# Reading a minibinder interface on a Cytophagales peptidase

The binder covered a patch of a Cytophagales peptidase made of strands, a piece of helix and neighbouring loops, where hydrophobic side chains lay among charged and polar ones.

Target sequence, possibly a single domain: MKTLIGRKDKADFPELLLTNINVKINTGAYTSSIHCNDFQELEEDGETYVEFCLLNPTNPKHSGQRIKTKHFEKKVIKNAQGELEESLILKTIVVIFGQEHLIDLALRTPTDSKYPVSLGRKFLSNRFMVDTSERDLSFKRKQNYRSRKRY

Starting minibinder, 69 residues: SDEEVAARMRAIYETYAEKIRAARSQEEKRRLYQEAVNELMDAYEKGTDPEELRSERYNLLMRLQELLQ

The predicted pose of the binder on its target:
């Protein structure tokens, strides 16, 4: 059964210490993405890591904290201009509608978009039905639950 | 086995929970949390990704995150 999702919402990324981050639902993209300004590969003790800082520095959720992980892939995927380029894909957890999901997130240079996260078809397929007239359905449910918690 | 993975993840939790409680700064707590995230993922990848193990990993992450407050 598919859950109804609107054109935008808020989600959590617990491994990245991001809570209520703005996401847009982007059926025009296959791979989900997150804004990232500063990333590099490094090698320690024979293992390859990626180190980065998430979000645009002007984003209120930007902490300046650098994240280091070996849980990534390199893939050739199409960029916003339709050109093939090598991208770093994080493998992580997203929480939306009170459920944790595994998700692949491409690290992308920030654009003018207000949405640091884009949820693509790879994530949306077989999980959600999109109604573009709706918004914040998960966030509204999250707030109502917290307000109405009972014994 | 998935049972060994679960036991390993719980051990990782106990190790890092102790370290985070003892940490003297928020910066150190966040660094330790990231180390725990990486170790839990390493352990998790040795299993078969059953729903029970996925939920346990998430629950352990949330318990560690509470210690960052």
């Amino acid at each position: 059964m598919k859950t109804l999702i609107g054109r935008k919402d808020k989600a959590d990324f617990p491994e990245l210490l991001l809570t209520n981050i703005n996401v847009k639902i982007n059926t025009g993209a296959y791979t989900s993405s997150i804004h990232c300004n500063d990333f590099q590969e490094l090698e320690e003790d024979g293992e390859t890591y990626v180190e980065f800082c998430l979000l645009n520095p002007t984003n209120p959720k930007h902490s300046g904290q650098r994240i280091k992980t070996k849980h990534f892939e390199k893939k050739v995927i199409k960029n916003a201009q339709g050109e093939l380029e090598e991208s770093l894909i994080l493998k992580t957890i997203v929480v939306i509608f009170g459920q944790e999901h595994l998700i692949d997130l491409a690290l992308r240079t920030p654009t003018d978009s207000k949405y640091p996260v884009s949820l693509g078809r790879k994530f949306l397929s077989n999980r959600f039905m999109v109604d573009t007239s709706e918004r914040d359905l998960s966030f509204k449910r999250k707030q109502n639950y917290r307000s109405r918690k009972r014994y | 086995s998935d049972e060994e993975v679960a036991a390993r993840m719980r051990a990782i939790y106990e190790t890092y929970a102790e370290k985070i409680r003892a940490a003297r700064s928020q910066e150190e707590k966040r660094r330790l949390y990231q180390e725990a995230v990486n170790e839990l993922m390493d352990a998790y990848e040795k299993g078969t990704d059953p729903e029970e193990l996925r939920s346990e990993r998430y629950n352990l992450l949330m318990r560690l995150q509470e210690l960052l407050q």

Binder helix 2 ran past target Glu15 and Leu17 and along the stretch from Gln65 to His71. Helix 3 faced target Pro14, Glu15 and Leu17, plus the strand residues Ile93, Val95 and Glu100.

All structures and binding effects here came from computation, not experiment. Each candidate was built on the best design so far, the incumbent, and compared with it.

## The periphery and the region around target Pro14 and Glu15

Carrying glutamate 27 to glutamine, the binder was predicted to hold the target about as well as the incumbent, the starting design. Neither side chain made a lasting target contact from this spot on helix 2, which probably explained why removing the charge mattered so little. The substitution was not kept.

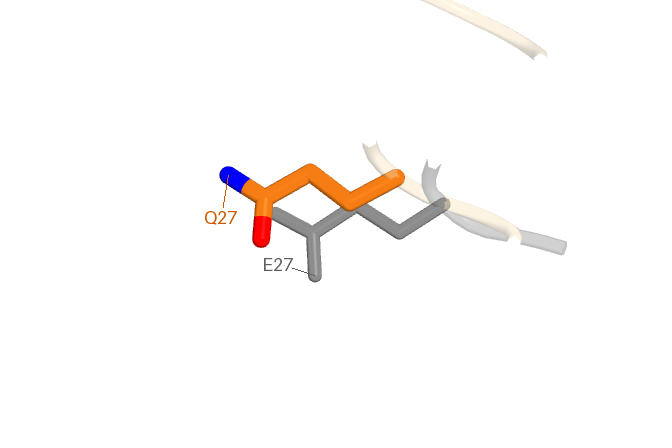
Binder glutamate 27 to glutamine, with no target residue near enough to draw; close-ups show old side chains in gray, new ones in orange and target residues in blue. In every panel, a dashed line is a polar contact in that particular model; some don't hold up in repeat predictions, and the text doesn't count them.

The leucine 61 to arginine variant showed far poorer predicted binding. Binder Leu61, on helix 3, had rested against target Glu15, and the variant could not be placed reliably on the target. Arginine might seem a natural partner for glutamate, but binder Arg57 already paired with Glu15, and another long cation may have crowded the site.

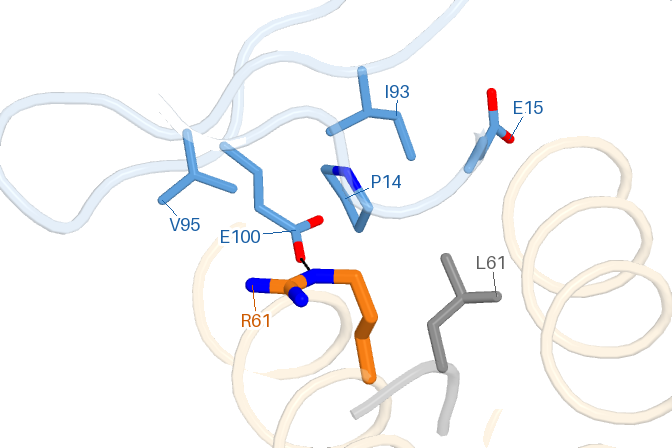
Binder leucine 61 to arginine beside target Pro14, Glu15, Ile93, Val95 and Glu100.

Glutamine 65 to leucine matched the incumbent in the prediction and was not adopted. Binder Gln65, on helix 3, had hydrogen-bonded to the backbone of target Pro14 and leaned on Leu17. Leucine only grazed both, and binder Tyr58 lost its contact with Pro14. These contacts apparently counted for little.

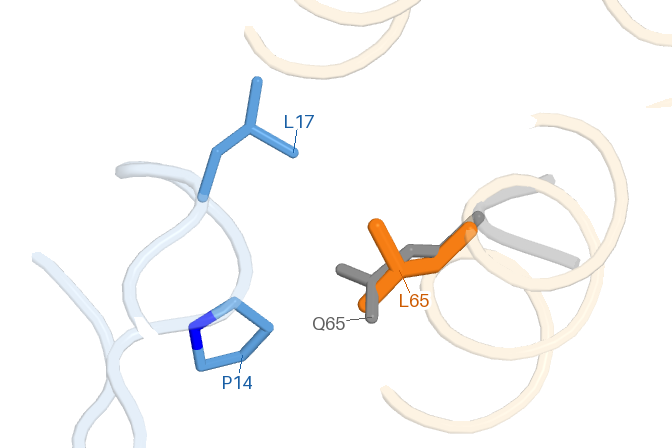
Binder glutamine 65 to leucine with target Pro14 and Leu17.

With methionine 41 to threonine and arginine 57 to tyrosine in place, modelled binding was far weaker. Binder Met41, on helix 2, had lain against target His71, while Arg57, on helix 3, had formed a salt bridge with Glu15 and touched Ile93. No dependable complex emerged. Threonine lacked methionine's reach and tyrosine lacked arginine's charge, but this candidate could not separate the two losses.

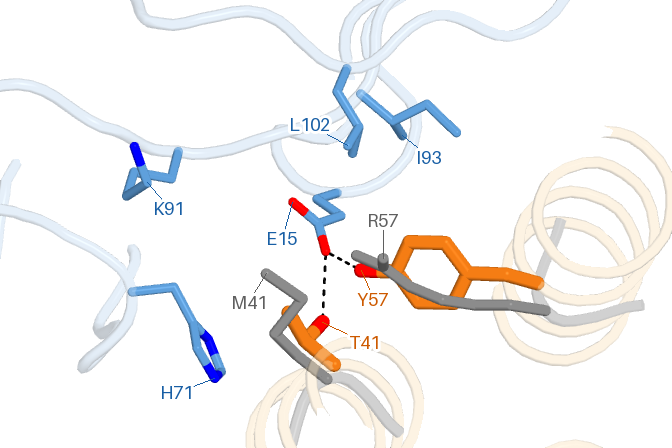
Binder arginine 57 to tyrosine and methionine 41 to threonine with target Glu15, His71, Lys91, Ile93 and Leu102.

## Helix 2 along target Gln65 to His71

Arginine 30 to leucine with aspartate 42 to tyrosine was expected to make the binder much less potent at binding. Binder Arg30 had rested on target Gln65, and Asp42 had made a salt bridge with target Lys70 and a hydrogen bond to His71. The variant's position was uncertain, and with both ends of this contact strip altered, neither substitution could yet be singled out.

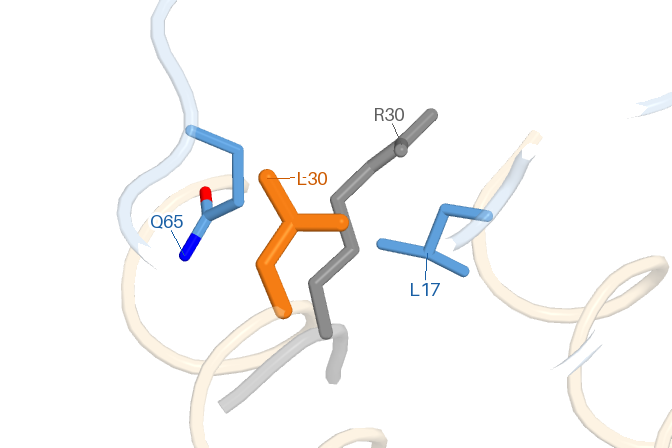
Binder arginine 30 to leucine near target Leu17 and Gln65.

Carrying glutamine 34 to asparagine and glutamate 45 to alanine, the binder formed a far weaker predicted interaction. Binder Gln34 had packed against target Ile67, and Glu45 had just brushed His71. Both replacements were shorter and may have fallen out of reach, but no trustworthy model of the complex was available to show it.

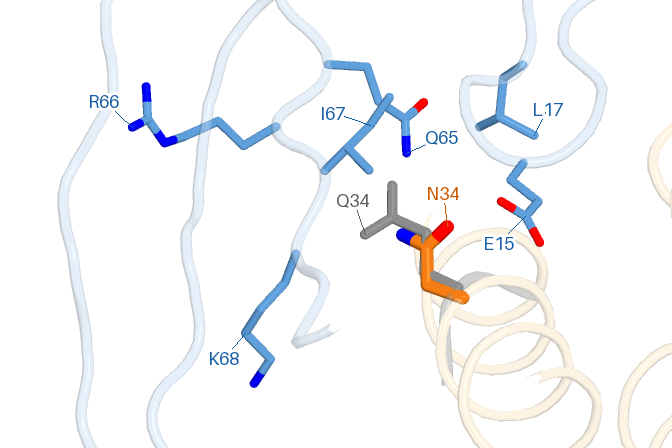
Binder glutamine 34 to asparagine with target Glu15, Leu17, Gln65, Arg66, Ile67 and Lys68.

The aspartate 42 to tyrosine variant, with nothing else changed, showed much poorer computed binding and no settled placement. This substitution was therefore enough to account for the earlier result with Leu30. A compact carboxylate suited target Lys70 and His71, whereas a bulky neutral ring could not preserve the salt bridge.

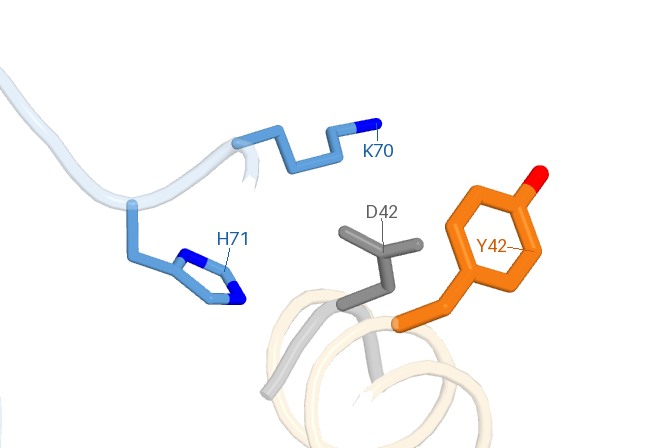
Binder aspartate 42 to tyrosine facing target Lys70 and His71.

## Target Glu15, the Ile93 strand and the Lys70 loop

Leucine 61 to alanine outperformed the incumbent by a wide predicted margin and took its place. Alanine made only glancing contact with target Glu15, yet binder Arg54 now reached target Leu102 and Tyr58 gained contact with Ile93. A smaller side chain plausibly let helix 3 settle against the strands, which also fitted the result with arginine here. Trimming one contact can make room for others.

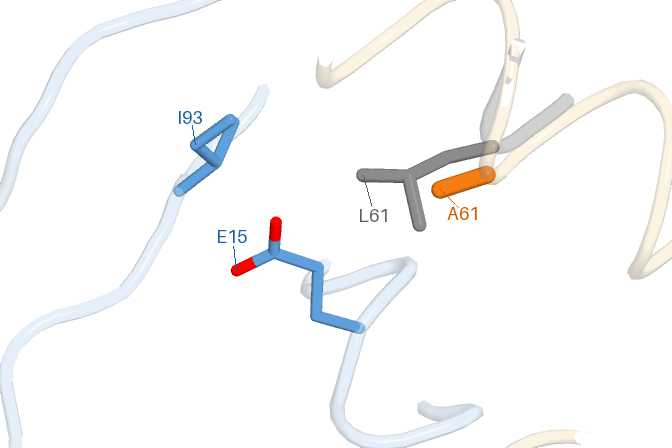
Binder leucine 61 to alanine with target Glu15 and Ile93.

With arginine 57 to valine in place, predicted binding was far weaker than for the new Ala61 incumbent, and the binder found no clear seat. Short, neutral valine could not replace the salt bridge to target Glu15 and had less reach toward Ile93.

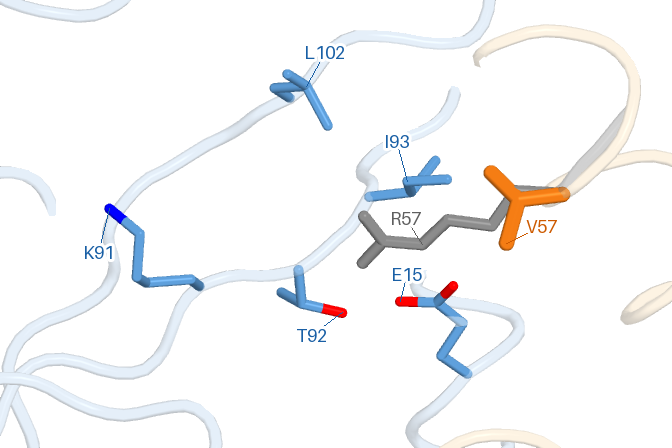
Binder arginine 57 to valine, overlaid on the earlier design's pose, with target Glu15, Lys91, Thr92, Ile93 and Leu102.

Arginine 57 to glutamine likewise left the binder much less potent in the model, without a reliable placement. Glutamine offered more length than valine and could donate hydrogen bonds, so the result suggested that target Glu15 needed a positive partner rather than merely a polar one.

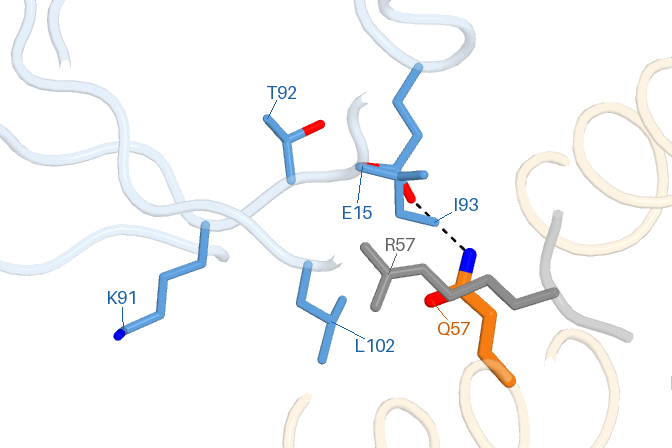
Binder arginine 57 to glutamine with target Glu15, Lys91, Thr92, Ile93 and Leu102.

Carrying aspartate 42 to tyrosine, now on the Ala61 background, the binder had a far weaker computed interaction and an unresolved position. The gain on helix 3 evidently did not compensate for disturbing helix 2's pairing with target Lys70 and His71.

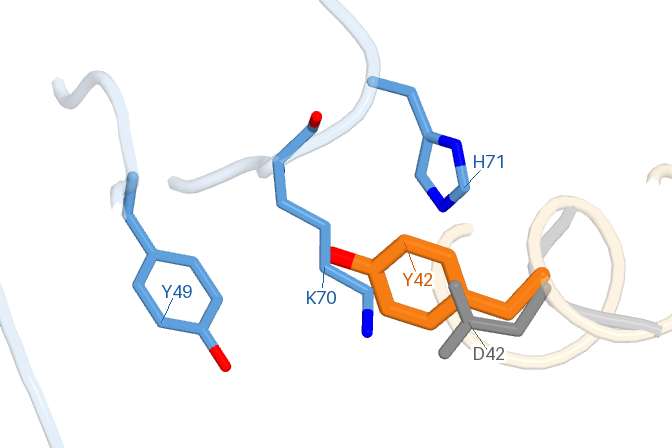
Binder aspartate 42 to tyrosine, overlaid on the earlier design's pose, with target Tyr49, Lys70 and His71.

The tyrosine 58 to histidine variant showed much poorer predicted binding. Binder Tyr58, on helix 3, had spread across target Pro14, Ile93, Val95 and Glu100. The variant yielded no credible complex, perhaps because a smaller, more polar ring covered this largely hydrophobic patch poorly.

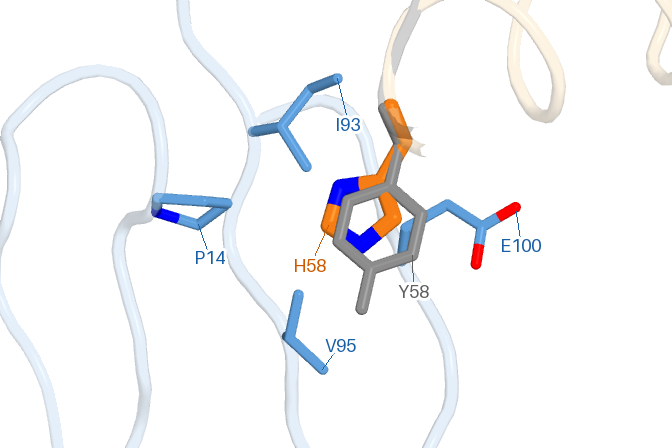
Binder tyrosine 58 to histidine, overlaid on the earlier design's pose, with target Pro14, Ile93, Val95 and Glu100.

Together, arginine 31 to histidine, arginine 54 to isoleucine and alanine 61 to proline fell far below the incumbent in predicted binding. Binder Arg31 had skimmed target Gln65, Arg54 had rested on Leu102, and Ala61 had grazed Glu15. The variant could not be positioned with confidence. Proline was a natural suspect because it interrupts helical backbone hydrogen bonding, but it was not tested alone.

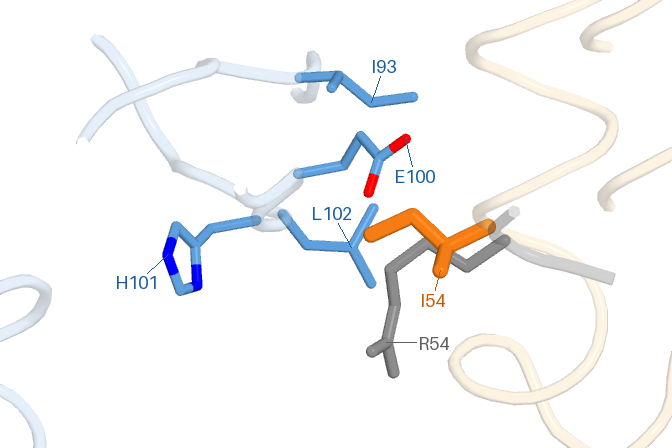
Binder arginine 54 to isoleucine with target Ile93, Glu100, His101 and Leu102.

With arginine 54 to glutamine and arginine 57 to leucine in place, expected binding was far weaker and the placement doubtful. The substitutions removed the side chains that had met target Leu102 and Glu15, respectively. Given the single substitutions at binder position 57, losing that salt bridge could have sufficed, so little was learned about Gln54.

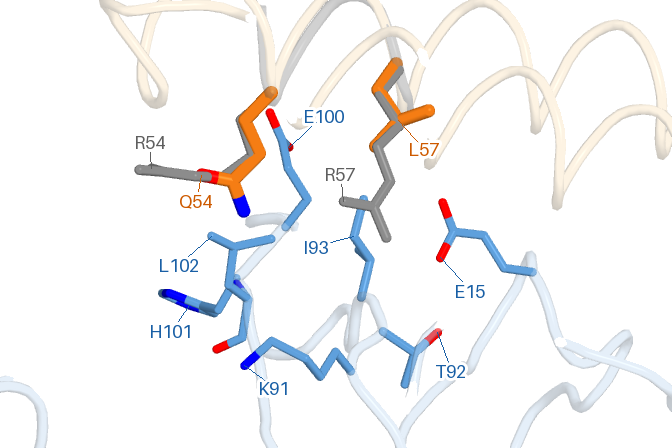
Binder arginine 57 to leucine and arginine 54 to glutamine, overlaid on the earlier design's pose, with target Glu15, Lys91, Thr92, Ile93, Glu100, His101 and Leu102.

## Around target Leu17, Ile67 and Glu100

Tyrosine 33 to phenylalanine with glutamine 34 to leucine was predicted to make the binder more potent, and this candidate became the incumbent. On helix 2, Phe33 gave up tyrosine's hydrogen bond to the backbone of target Pro14 but stayed against Glu15 and Leu17. Leu34 kept the contact with target Ile67 and added Gln65, while binder Arg30 switched from packing against that glutamine to hydrogen-bonding with it. Better hydrophobic coverage was a reasonable explanation, though neither substitution could be credited alone.

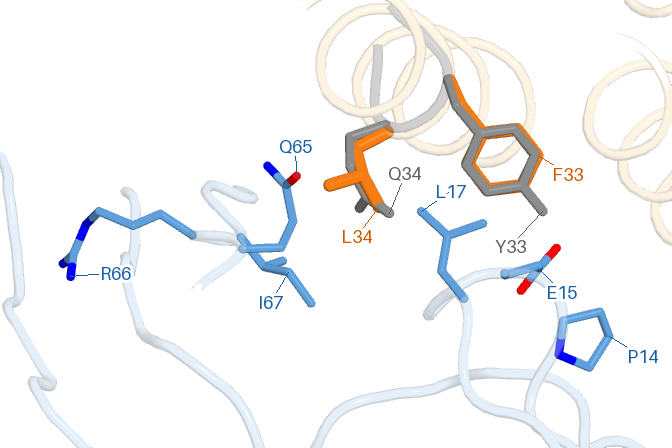
Binder glutamine 34 to leucine and tyrosine 33 to phenylalanine with target Pro14, Glu15, Leu17, Gln65, Arg66 and Ile67.

Carrying aspartate 42 to glutamine, proline 50 to glutamate and tyrosine 58 to phenylalanine, the binder made a much weaker modelled interaction, with no convincing arrangement on the target. Binder Pro50, in helix 3, had made no persistent contact. Gln42 removed the charge facing target Lys70, and Phe58 removed the hydroxyl from the ring lying over Val95 and Glu100. The lost charge fitted earlier results at position 42, but the cause was not isolated.

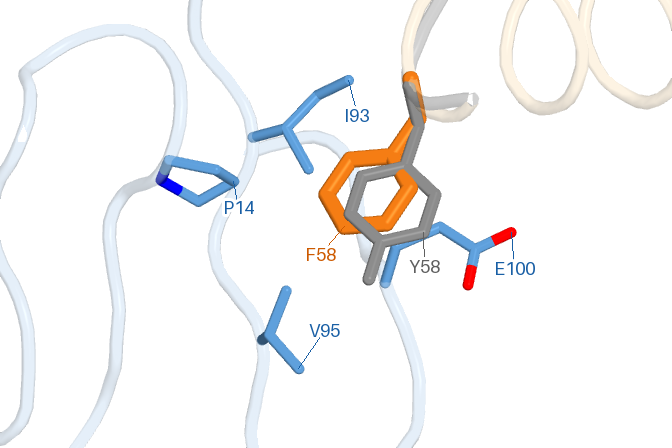
Binder tyrosine 58 to phenylalanine, overlaid on the earlier design's pose, with target Pro14, Ile93, Val95 and Glu100.

The variant combining alanine 11 to glutamate, arginine 54 to leucine and alanine 61 to valine showed better predicted binding and became the incumbent. Binder position 11, on helix 1, stayed clear of the target. Where Arg54 had met only target Leu102, Leu54 also nestled against Ile93, Glu100 and His101. Val61 packed against target Pro14 and Glu15, perhaps filling space without the bulk of leucine. Binder Arg30 regained its packing on target Gln65, while binder Gln65 and Leu68 lost contact with Leu17. Closer packing along the middle and start of helix 3 probably helped, although the individual contributions remained unknown.

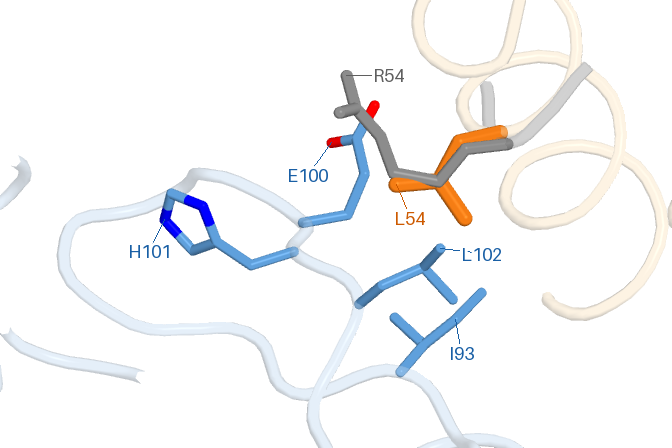
Binder arginine 54 to leucine with target Ile93, Glu100, His101 and Leu102.

Tyrosine 58 to arginine underperformed this incumbent by a large predicted margin. Binder Arg58 kept contact with target Val95 and Glu100 and even formed a salt bridge with the latter, but it no longer covered Pro14 or Ile93. Binder Gln65 and Leu68 returned to target Leu17. As with histidine, the likely cost was losing tyrosine's broad packing surface, which a new ion pair did not repay.

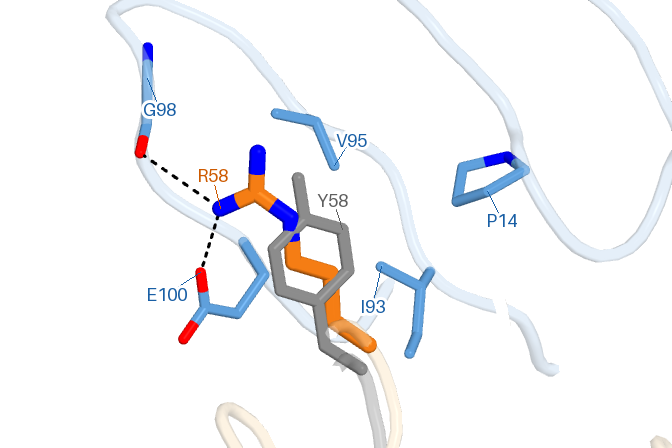
Binder tyrosine 58 to arginine with target Pro14, Ile93, Val95, Gly98 and Glu100.

With serine 55 to histidine and arginine 57 to lysine in place, computed binding was about the same, so the incumbent stayed. On helix 3, His55 preserved serine's hydrogen bond to target Glu100, and Lys57 kept the salt bridge with Glu15 while losing contact with Ile93. Binder Met41 picked up target Lys91, and Leu68 touched Leu17 again. Set against the neutral replacements at position 57, this supported positive charge as the main requirement.

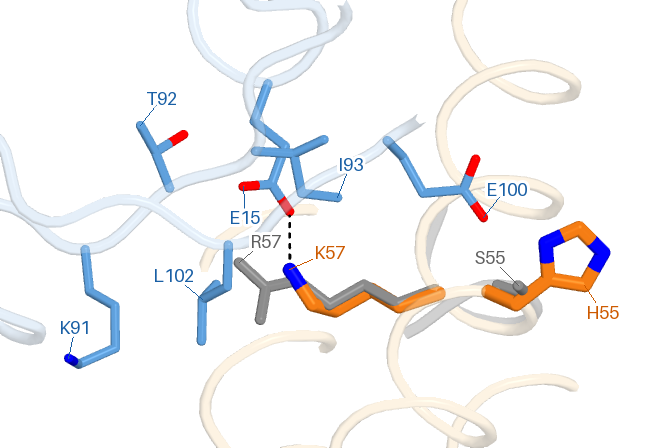
Binder arginine 57 to lysine and serine 55 to histidine with target Glu15, Lys91, Thr92, Ile93, Glu100 and Leu102.

## The interface as a whole

The best design carried Glu11, Phe33, Leu34, Leu54 and Val61. Its interface was modelled with confidence, and its predicted binding was far better than that of the starting design.

Final sequence: SDEEVAARMREIYETYAEKIRAARSQEEKRRLFLEAVNELMDAYEKGTDPEELLSERYNLVMRLQELLQ

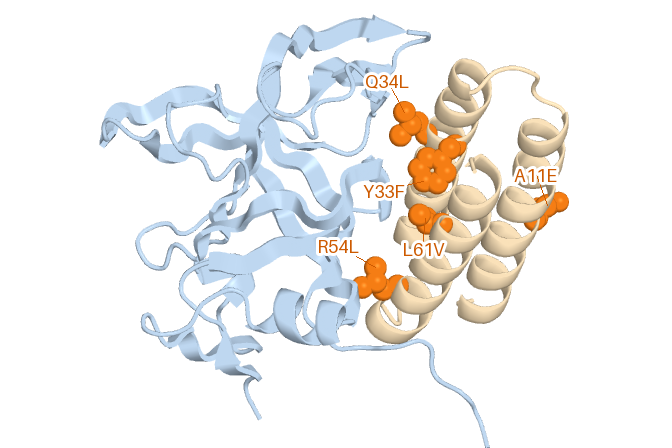
The final complex, with the target in pale blue, the binder in pale orange and side chains that differ from the start as orange spheres.

The predictions favored a positive side chain at binder position 57 for target Glu15, aspartate at 42 for Lys70 and His71, and tyrosine at 58 across Pro14, Ile93, Val95 and Glu100. Position 61 did best with a small nonpolar residue, either alanine or, alongside other substitutions, valine. Phe33 and Leu34 near target Leu17 and Ile67, and Leu54 against the strands, were also favored, though only within combinations.

Binder Asn38 hydrogen-bonded to target Lys68, Thr69 and His71, while Val37 and Met62 packed against Glu15 and Pro14, respectively, but none was varied. Binder positions 27 and 65 tolerated the replacements tried, and serine or histidine at 55 could hydrogen-bond to target Glu100.

The predictions argued against neutral residues at binder position 57, tyrosine in place of Asp42, histidine or arginine in place of Tyr58, and long side chains at 61.